# Side-chain chemistry at an antibody interface with an ABM domain-containing protein

The site on this ABM domain-containing protein posed a mixed chemical problem: its helices and strands place hydrophobic side chains beside charged and polar ones. An antibody Fv had to cover the former without depriving the latter of water or hydrogen-bonding partners. All structures and outcomes were computed, and none was confirmed by experiment.

Target: MTDTPTILIYAKYHIQPGDVEAFRDVALRMAHAARLRDGCVFLDVTEEVGAAGTFRLIEAWRDQAALSAHLSTPDFQSVFEEAGKLGIIDRQADAYSISGRATLDMPS

Starting design: VH: EVQLVQSGAEVKKPGSSVKVSCKASGYTFTRYVMHWVRQAPGQGLEWIGEIDPDDGVTNYNQKFKDRATLTVDKSTSTAYMELSSLRSEDTAVYYCARMKTLWSNPNDEDIWGQGTLVTVSS VL: DIQMTQSPSSVSASVGDRVTITCKASQGIGYALAWYQQKPGKSPKLLIYAAKILASGVPSRFSDSGSGTDFTLTISSLQPEDFATYFCQQDLLFTWTFGGGTKVEIK

A model of the two together, with the target as the first chain:
Amino acid sequence: MTDTPTILIYAKYHIQPGDVEAFRDVALRMAHAARLRDGCVFLDVTEEVGAAGTFRLIEAWRDQAALSAHLSTPDFQSVFEEAGKLGIIDRQADAYSISGRATLDMPS
Amino acid sequence: EVQLVQSGAEVKKPGSSVKVSCKASGYTFTRYVMHWVRQAPGQGLEWIGEIDPDDGVTNYNQKFKDRATLTVDKSTSTAYMELSSLRSEDTAVYYCARMKTLWSNPNDEDIWGQGTLVTVSS
Amino acid sequence: DIQMTQSPSSVSASVGDRVTITCKASQGIGYALAWYQQKPGKSPKLLIYAAKILASGVPSRFSDSGSGTDFTLTISSLQPEDFATYFCQQDLLFTWTFGGGTKVEIK
Repeated sequence: MTDTPTILIYAKYHIQPGDVEAFRDVALRMAHAARLRDGCVFLDVTEEVGAAGTFRLIEAWRDQAALSAHLSTPDFQSVFEEAGKLGIIDRQADAYSISGRATLDMPS
Repeated sequence: EVQLVQSGAEVKKPGSSVKVSCKASGYTFTRYVMHWVRQAPGQGLEWIGEIDPDDGVTNYNQKFKDRATLTVDKSTSTAYMELSSLRSEDTAVYYCARMKTLWSNPNDEDIWGQGTLVTVSS
Repeated sequence: DIQMTQSPSSVSASVGDRVTITCKASQGIGYALAWYQQKPGKSPKLLIYAAKILASGVPSRFSDSGSGTDFTLTISSLQPEDFATYFCQQDLLFTWTFGGGTKVEIK
């Protein structure tokens, strides 16, 4: 469980109002499938407060092999194709190579 | 109409540099990564690198990292590829391209420039 | 770097034939694969992206099968206009690579 991520994926989606509910369902199914994969450190699906239809997917993967294995699965493929049929106004995605991590804690 | 229009053919001597331009029109230049690809005569395609026009972030094929420089001018929607320390092996057609991937929006187009022949000879 | 090994380097076929071209990645790339067609003197033209999605305007006789490391482009019934060189290309993350190309010649 304590895999150290080396890859961060940050994707932002703007979805047409009529497709927001469908996209939310698709994104949650993708997140559920990804969280079961070996080497998925986390995957968060978020919506922007006050901006309906703006979603962010934030994923951390142990390495490229773990990410590519997830991307090769039939359930990812199915969900990806379904999302592609929805009204995506705009999408931006970046990958980051992680060089370091620090936990920012406060004493309890 | 989405277009990428490249600068004209160049003839260069070994050891010099070349700078190829790629003028984009018909789309929001800063929203799409620009790629550069070359093809030597009778050879296959070779990816040189990419640049994000919004913030100037680049990724290069390791083979070219020390000699290639990708830049953009946002005000003219123009991308540039500069290759230094030219050798005869660098004789090729150089393309700029906006390439479509699994990460692309469904309606995004794959668009290539017409190519720029760079000939390196003594 | 992810190496893309494409075979065969050339193939001769008749109009109406099924033609297959294979592409192998040196490590898993999921669905991050594209196929390009290039005719002499022209820029490459995208046929398939995300391993299996046809680009706009591309005839349905073109298809891909596979994922991960092994991919196959199929032309189900070769037409005279399909004389070209075909390239696979991986676009997984930070650096991209093309296969060596396959020249399809019509007998």

Numbering is sequential along each chain. Binder residues carry a VH or VL label, and unlabelled residues belong to the target. Each variant was compared with the parent sequence, the best design at that point.

## CDR-H3 and the target helices

VH Asn105Asp/VL Ile29Val was predicted to be a stronger binder than the starting design and became the parent sequence. VH Asp105 gave up the asparagine's contacts with Asp90 and Arg91, while VL Val29 grazed Leu71 instead of Ser68. Elsewhere, VH Trp103 gained packing against Tyr13 and Gln92, and VL Ile2 against Gln64. The mutated residues' own contacts did not explain the gain.

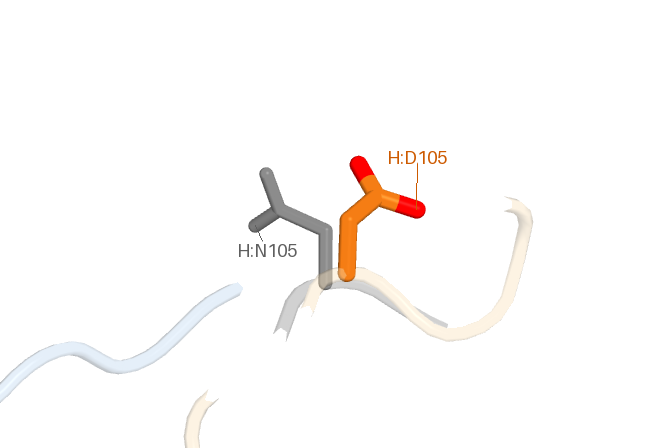
VH Asn105Asp, with the old binder overlaid on the new pose, the old side chain gray and the new orange; target residues, blue in other close-ups, are too distant to appear. Each close-up shows one of several predicted models, with close polar atoms joined by dashes; the text follows the consensus of the predictions, so the two can differ.

VH Val57Asp/VL Leu92Asp greatly loosened the modelled grip. VH position 57 made no stable contact in either form. VL Leu92 had packed against Leu71, whereas the aspartate only brushed Gln64, and the binder adopted a different pose. Replacing a hydrophobic contact with a charge was a plausible cause.

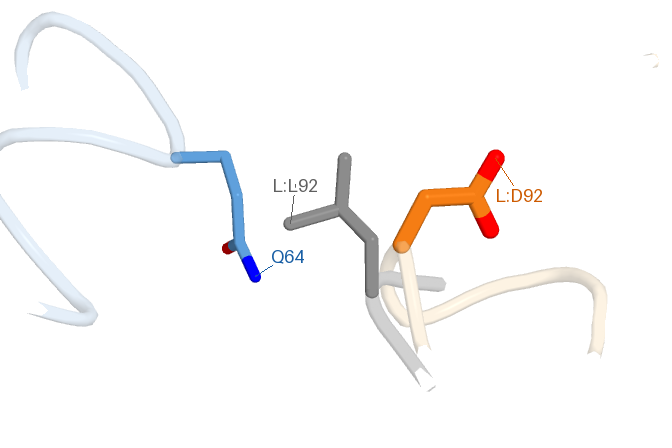
VL Leu92Asp near Gln64, with the old binder overlaid on the new pose.

For VL Tyr31Ile, the computed verdict was improved binding, and the mutation was carried forward. Tyrosine had packed against Phe76, Phe80 and Glu81 and hydrogen-bonded to Glu81; isoleucine lay against Phe76, Gln77 and Phe80. The pose shifted: VH Arg31 formed a salt bridge with Asp90, the VH Ser104 backbone bonded to Arg91 and VL Ala50 met Phe80, while VH Trp103 left Tyr13, Arg91 and Gln92. The smaller, branched side chain probably let both chains seat better.

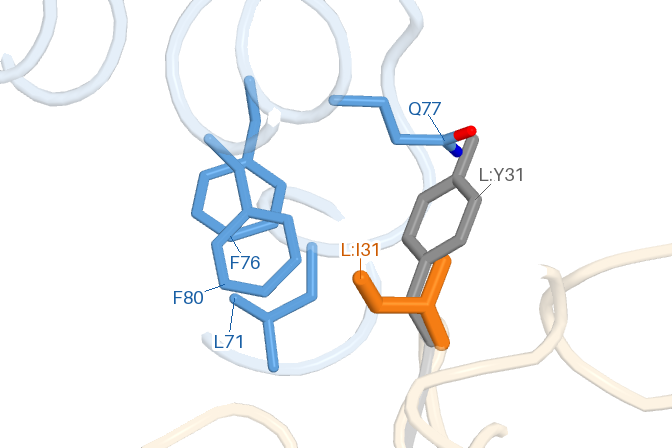
VL Tyr31Ile among Leu71, Phe76, Gln77 and Phe80, with the old binder overlaid on the new pose.

VH Ser104Gly/VL Gly30Ala was predicted to make binding much weaker. VH Gly104 kept the backbone bond to Arg91, and VL Ala30 pressed against Ser68, Leu71 and Ser72, which glycine had only skimmed. Added contact thus brought no net benefit. The methyl group may have crowded the helix, or the new glycine may have made CDR-H3 too flexible.

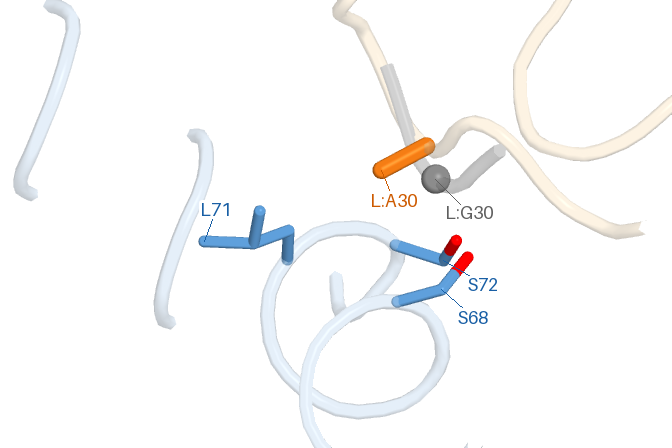
VL Gly30Ala beside Ser68, Leu71 and Ser72.

## The Asp90–Arg91 strand and surrounding contacts

VH Pro106Asn/VL Phe94Ser meant worse expected binding. VH Pro106 had lightly touched Arg91, and the asparagine lay against Gly84 instead. VL Ser94 lost the phenylalanine's packing along Ala95, Tyr96 and Ser97, and the VH Arg31 salt bridge also disappeared. Serine was probably too small and polar to cover that strand, although losing the rigid proline could have contributed.

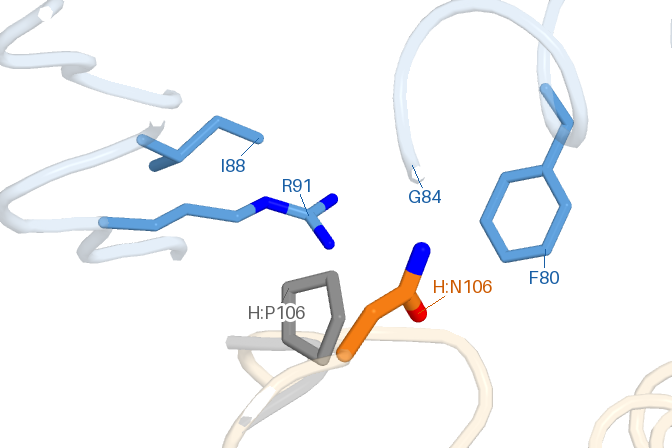
VH Pro106Asn with Phe80, Gly84, Ile88 and Arg91.

With VH Asp105Lys/VL Gly30Tyr, the predicted hold on the target slackened sharply. Both positions had made only glancing contacts. VH Lys105 now formed a salt bridge with Asp90, and VL Tyr30 packed against Leu71, Phe76 and Gln77. However, VL Ile31 lost Phe76 and Gln77, suggesting that the bulky ring displaced its neighbour.

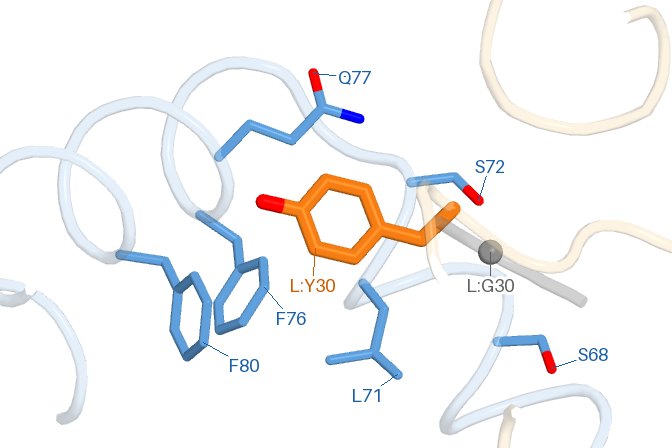
VL Gly30Tyr among Ser68, Leu71, Ser72, Phe76, Gln77 and Phe80.

Computed binding for VH Leu102Ile/VH Asp105Asn held about steady, and the parent sequence was retained. VH Ile102 kept the leucine's contact with Phe80 and added a backbone bond to Arg91. VH Asn105 packed against and hydrogen-bonded to Asp90 and Arg91, which aspartate had scarcely reached. The contacts did not explain the lack of a gain.

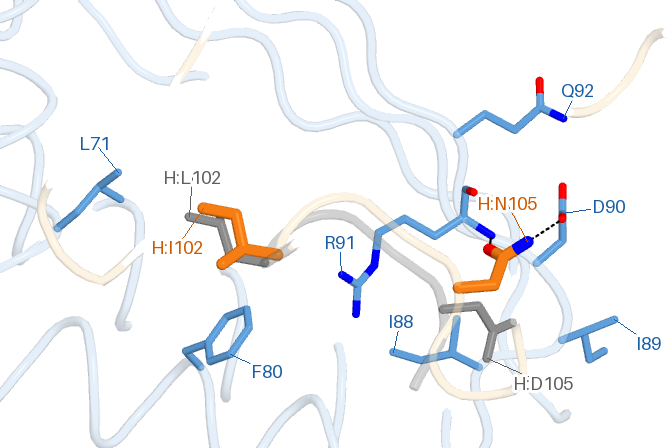
VH Leu102Ile/VH Asp105Asn near Leu71, Phe80 and Ile88 through Gln92.

VH Val33Ala/VL Val29Ile made essentially no difference to predicted binding and was not kept. VH position 33 had no stable target contact, and either residue at VL position 29 just grazed Ser68. Both positions appeared peripheral enough to accept these nonpolar exchanges.

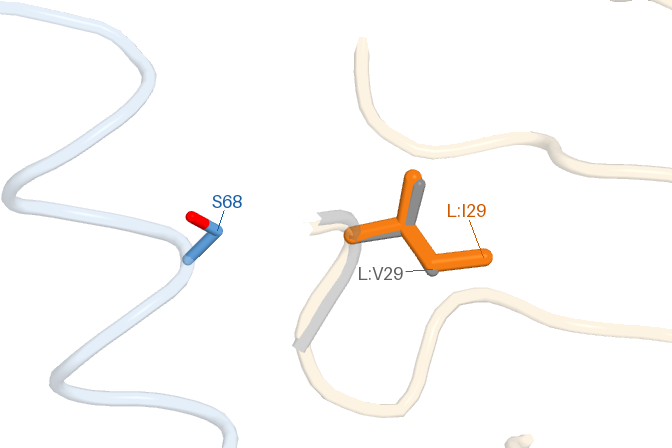
VL Val29Ile beside Ser68.

VH Asp52Asn/VH Asp105Asn showed a gain in predicted affinity and became the parent sequence. VH Asn105 replaced marginal contacts with packing against Asp90 and Arg91 and a hydrogen bond to the Arg91 backbone. VH position 52 made no stable contact before or after, although its aspartate had lain near Asp94 in the starting design. Removing negative charge near an acidic stretch may have helped, but neither mutation was tested alone.

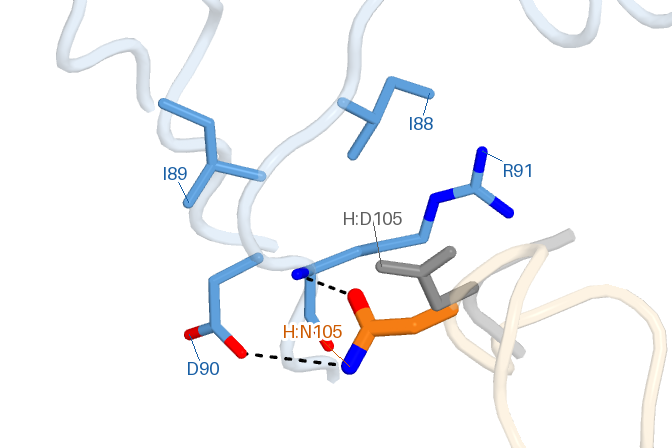
VH Asp105Asn beside Ile88, Ile89, Asp90 and Arg91.

## CDR-L3 and the heavy-chain loops

The variant VL Val29Gln/VL Phe94Asn was modelled as a weaker binder. VL position 29 still only brushed Ser68, while VL Asn94 lost the packing from Ala95 to Ser97. VH Asn105 also left Asp90 and Arg91 for the Ile88 backbone. Again, a small polar residue seemed a poor substitute for the aromatic ring.

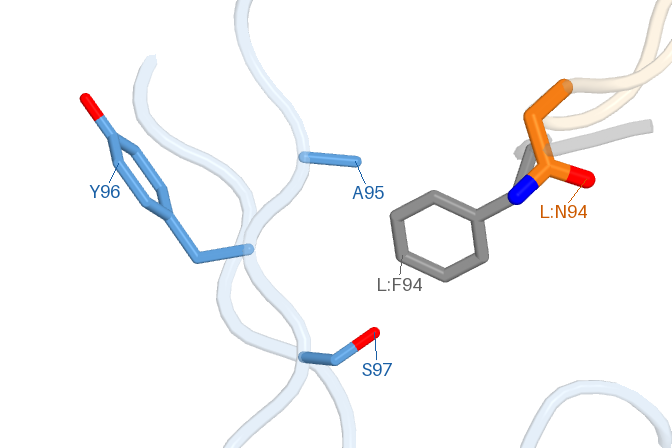
VL Phe94Asn facing Ala95, Tyr96 and Ser97.

VH Leu102Tyr/VL Leu93Ala loosened the computed grip. VH Tyr102 packed against Leu71, giving up Phe80 and the backbone bond to Arg91, and VH Asn105 lost its strand contacts. VL Leu93 had nestled against Ile7, Gln64 and Leu67, whereas alanine hardly reached Gln64, probably leaving that largely hydrophobic patch underfilled.

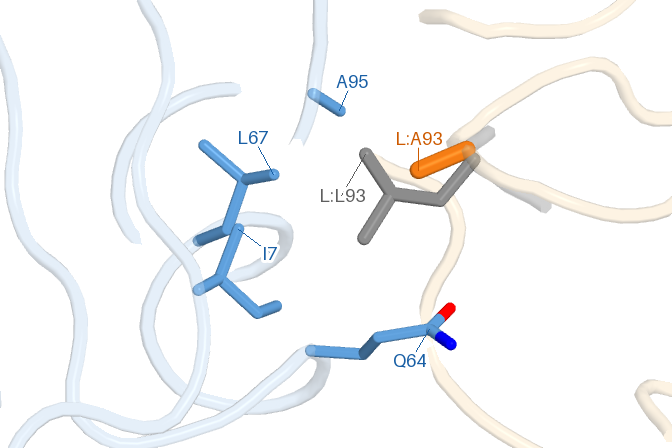
VL Leu93Ala with Ile7, Gln64, Leu67 and Ala95.

For VH Arg31Asn/VH Ser104Ala, predicted binding worsened. VH Ala104 preserved the backbone bond to Arg91, but the shorter, neutral VH Asn31 could not replace the salt bridge to Asp90. VL Ile53 also lost Phe80. The missing charge pair was a likely cause, although a role for the serine hydroxyl was not excluded.

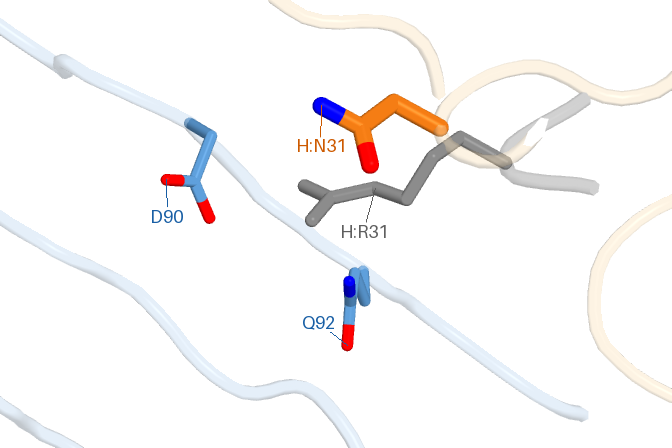
VH Arg31Asn near Asp90 and Gln92.

VL Lys52Ser/VL Leu93Tyr was expected to make binding far weaker. VL Ser52 lost only a faint contact with Gln77. VL Tyr93 retained Gln64 but lost Ile7 and Leu67, suggesting that a large, flat ring could not fit where leucine had.

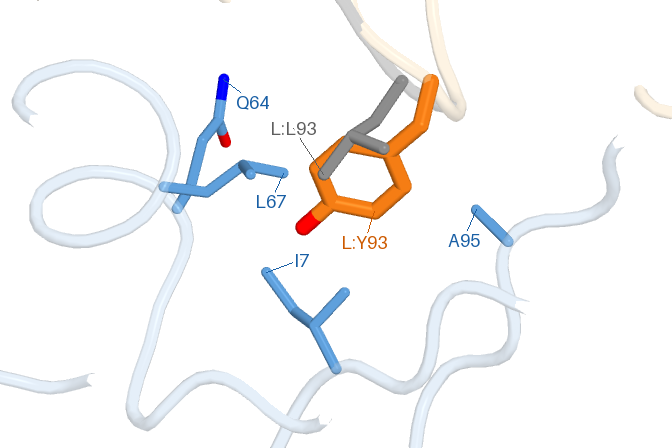
VL Leu93Tyr with Ile7, Gln64, Leu67 and Ala95.

VH Leu102Tyr/VH Asn105His amounted to little predicted change and was not adopted. VH Tyr102 again traded Phe80 and Arg91 for Leu71, and VH His105 only skimmed Ile88 and Arg91 in place of the asparagine's firmer contacts. New packing of VH Trp103 against Ala11 and Arg91 may have compensated. Tolerance of the tyrosine here pointed to VL Leu93Ala as the likelier liability in the earlier pairing.

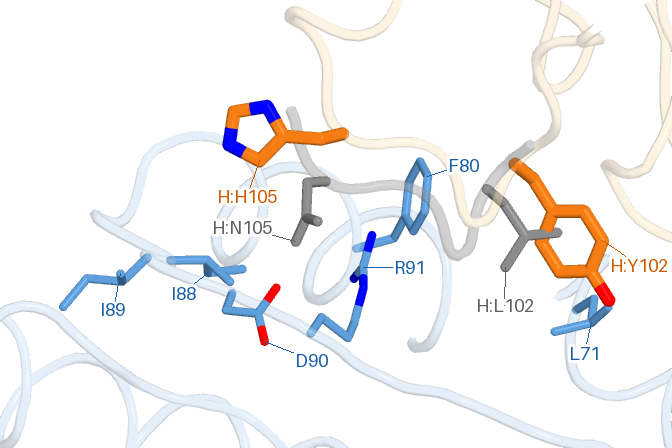
VH Leu102Tyr/VH Asn105His near Leu71, Phe80 and Ile88 through Arg91.

## Light-chain contacts at Phe80 and Tyr96

VL Ile31Met/VL Ala50Ile showed a loss in computed affinity relative to the parent sequence. VL Met31 kept Gln77 but lost Phe76 and Phe80. VL Ile50 contacted Phe80 as alanine had, while VL Ile53 no longer did. Because both replacements were hydrophobic, shape probably mattered more here than hydrophobicity alone.

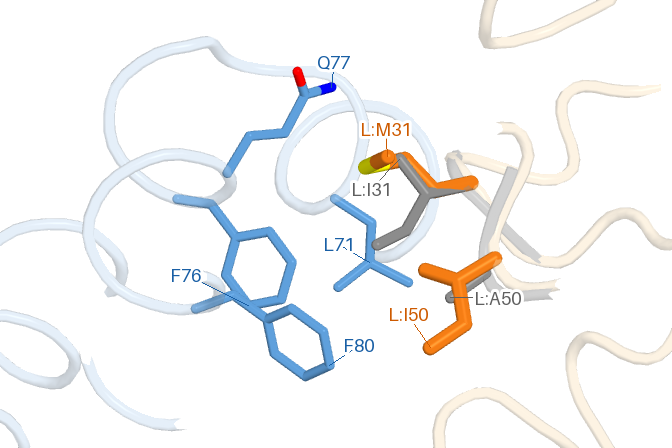
VL Ile31Met/VL Ala50Ile among Leu71, Phe76, Gln77 and Phe80.

VH Ser104Arg/VL Lys52Tyr weakened the modelled hold. VL Tyr52 packed against and hydrogen-bonded to Glu81, where lysine had merely grazed Gln77. However, VH Arg104 lost the backbone bond to Arg91, VH Asn105 lost its own bond to that residue, and VH Trp103 left Ala93. A long cationic side chain beside Arg91 may have unsettled the loop.

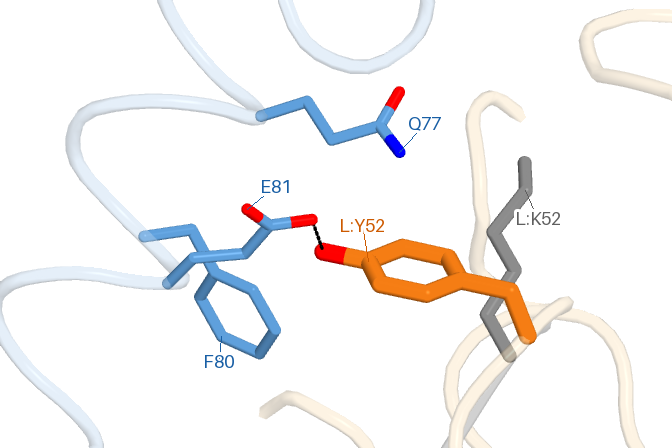
VL Lys52Tyr near Gln77, Phe80 and Glu81.

With VL Ile53Leu, predicted binding stayed roughly level, and the parent sequence stood. Both isomers packed against Phe80, so the position of the branch seemed unimportant here.

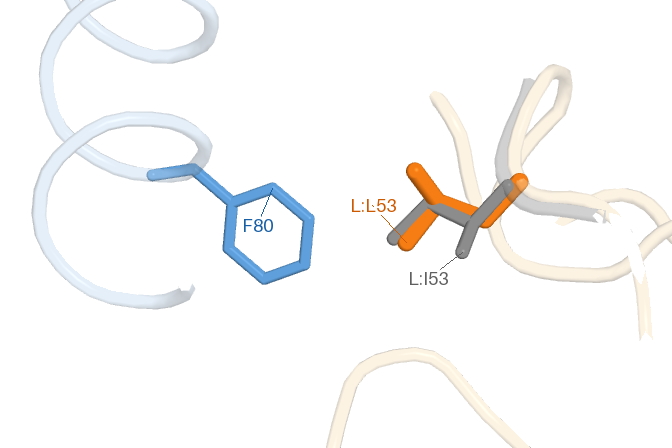
VL Ile53Leu beside Phe80.

VL Phe94Leu was predicted to make binding weaker. Phenylalanine had covered Ala95, Tyr96 and Ser97, whereas leucine only just reached Ser97. This single mutation isolated the position and suggested that the strand needed the ring's broad face as well as its hydrophobicity.

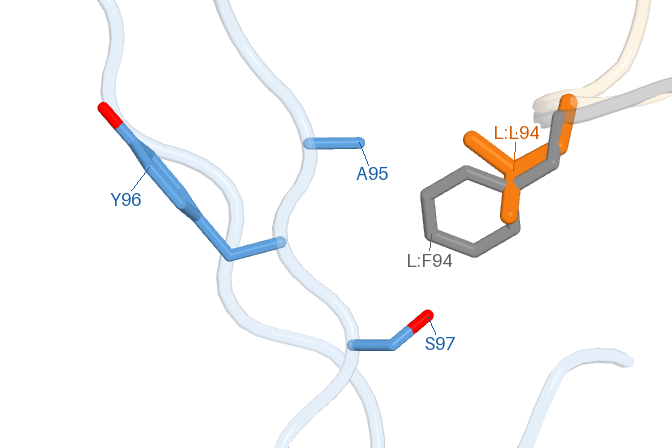
VL Phe94Leu facing Ala95, Tyr96 and Ser97.

## The interface as a whole

The best design carried VH Asp52Asn/VL Ile29Val/VL Tyr31Ile, with VH position 105 back at its original asparagine. It was predicted to bind far better than the starting design, and its interface was modelled with confidence.

Final design: VH: EVQLVQSGAEVKKPGSSVKVSCKASGYTFTRYVMHWVRQAPGQGLEWIGEINPDDGVTNYNQKFKDRATLTVDKSTSTAYMELSSLRSEDTAVYYCARMKTLWSNPNDEDIWGQGTLVTVSS VL: DIQMTQSPSSVSASVGDRVTITCKASQGVGIALAWYQQKPGKSPKLLIYAAKILASGVPSRFSDSGSGTDFTLTISSLQPEDFATYFCQQDLLFTWTFGGGTKVEIK

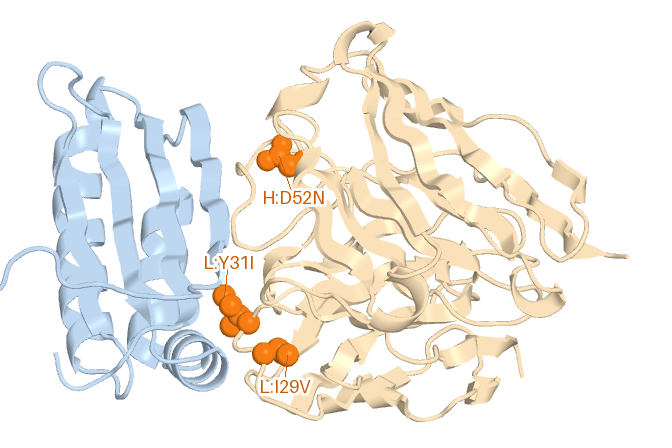
The final complex, with the target pale blue, the binder pale orange and side chains that differ from the start as orange spheres.

The predictions favored closely fitted hydrophobic side chains on the light chain. Single mutations supported a compact, branched VL Ile31 against Phe76, Gln77 and Phe80, and an aromatic VL Phe94 across Ala95 to Ser97. Paired mutations suggested keeping VL Leu93 against Ile7 and Leu67, along with VL Leu92 and the minimal VL Gly30. Either isoleucine or leucine served at VL position 53.

On the heavy chain, also from paired mutations, the predictions favored a positive VH Arg31 opposite Asp90, VH Ser104 with its backbone bonded to Arg91, and neutral residues at VH positions 52 and 105. They argued against small or polar replacements for the CDR-L3 hydrophobic residues, and against added bulk that won new contacts at the expense of those made by VL Ile31.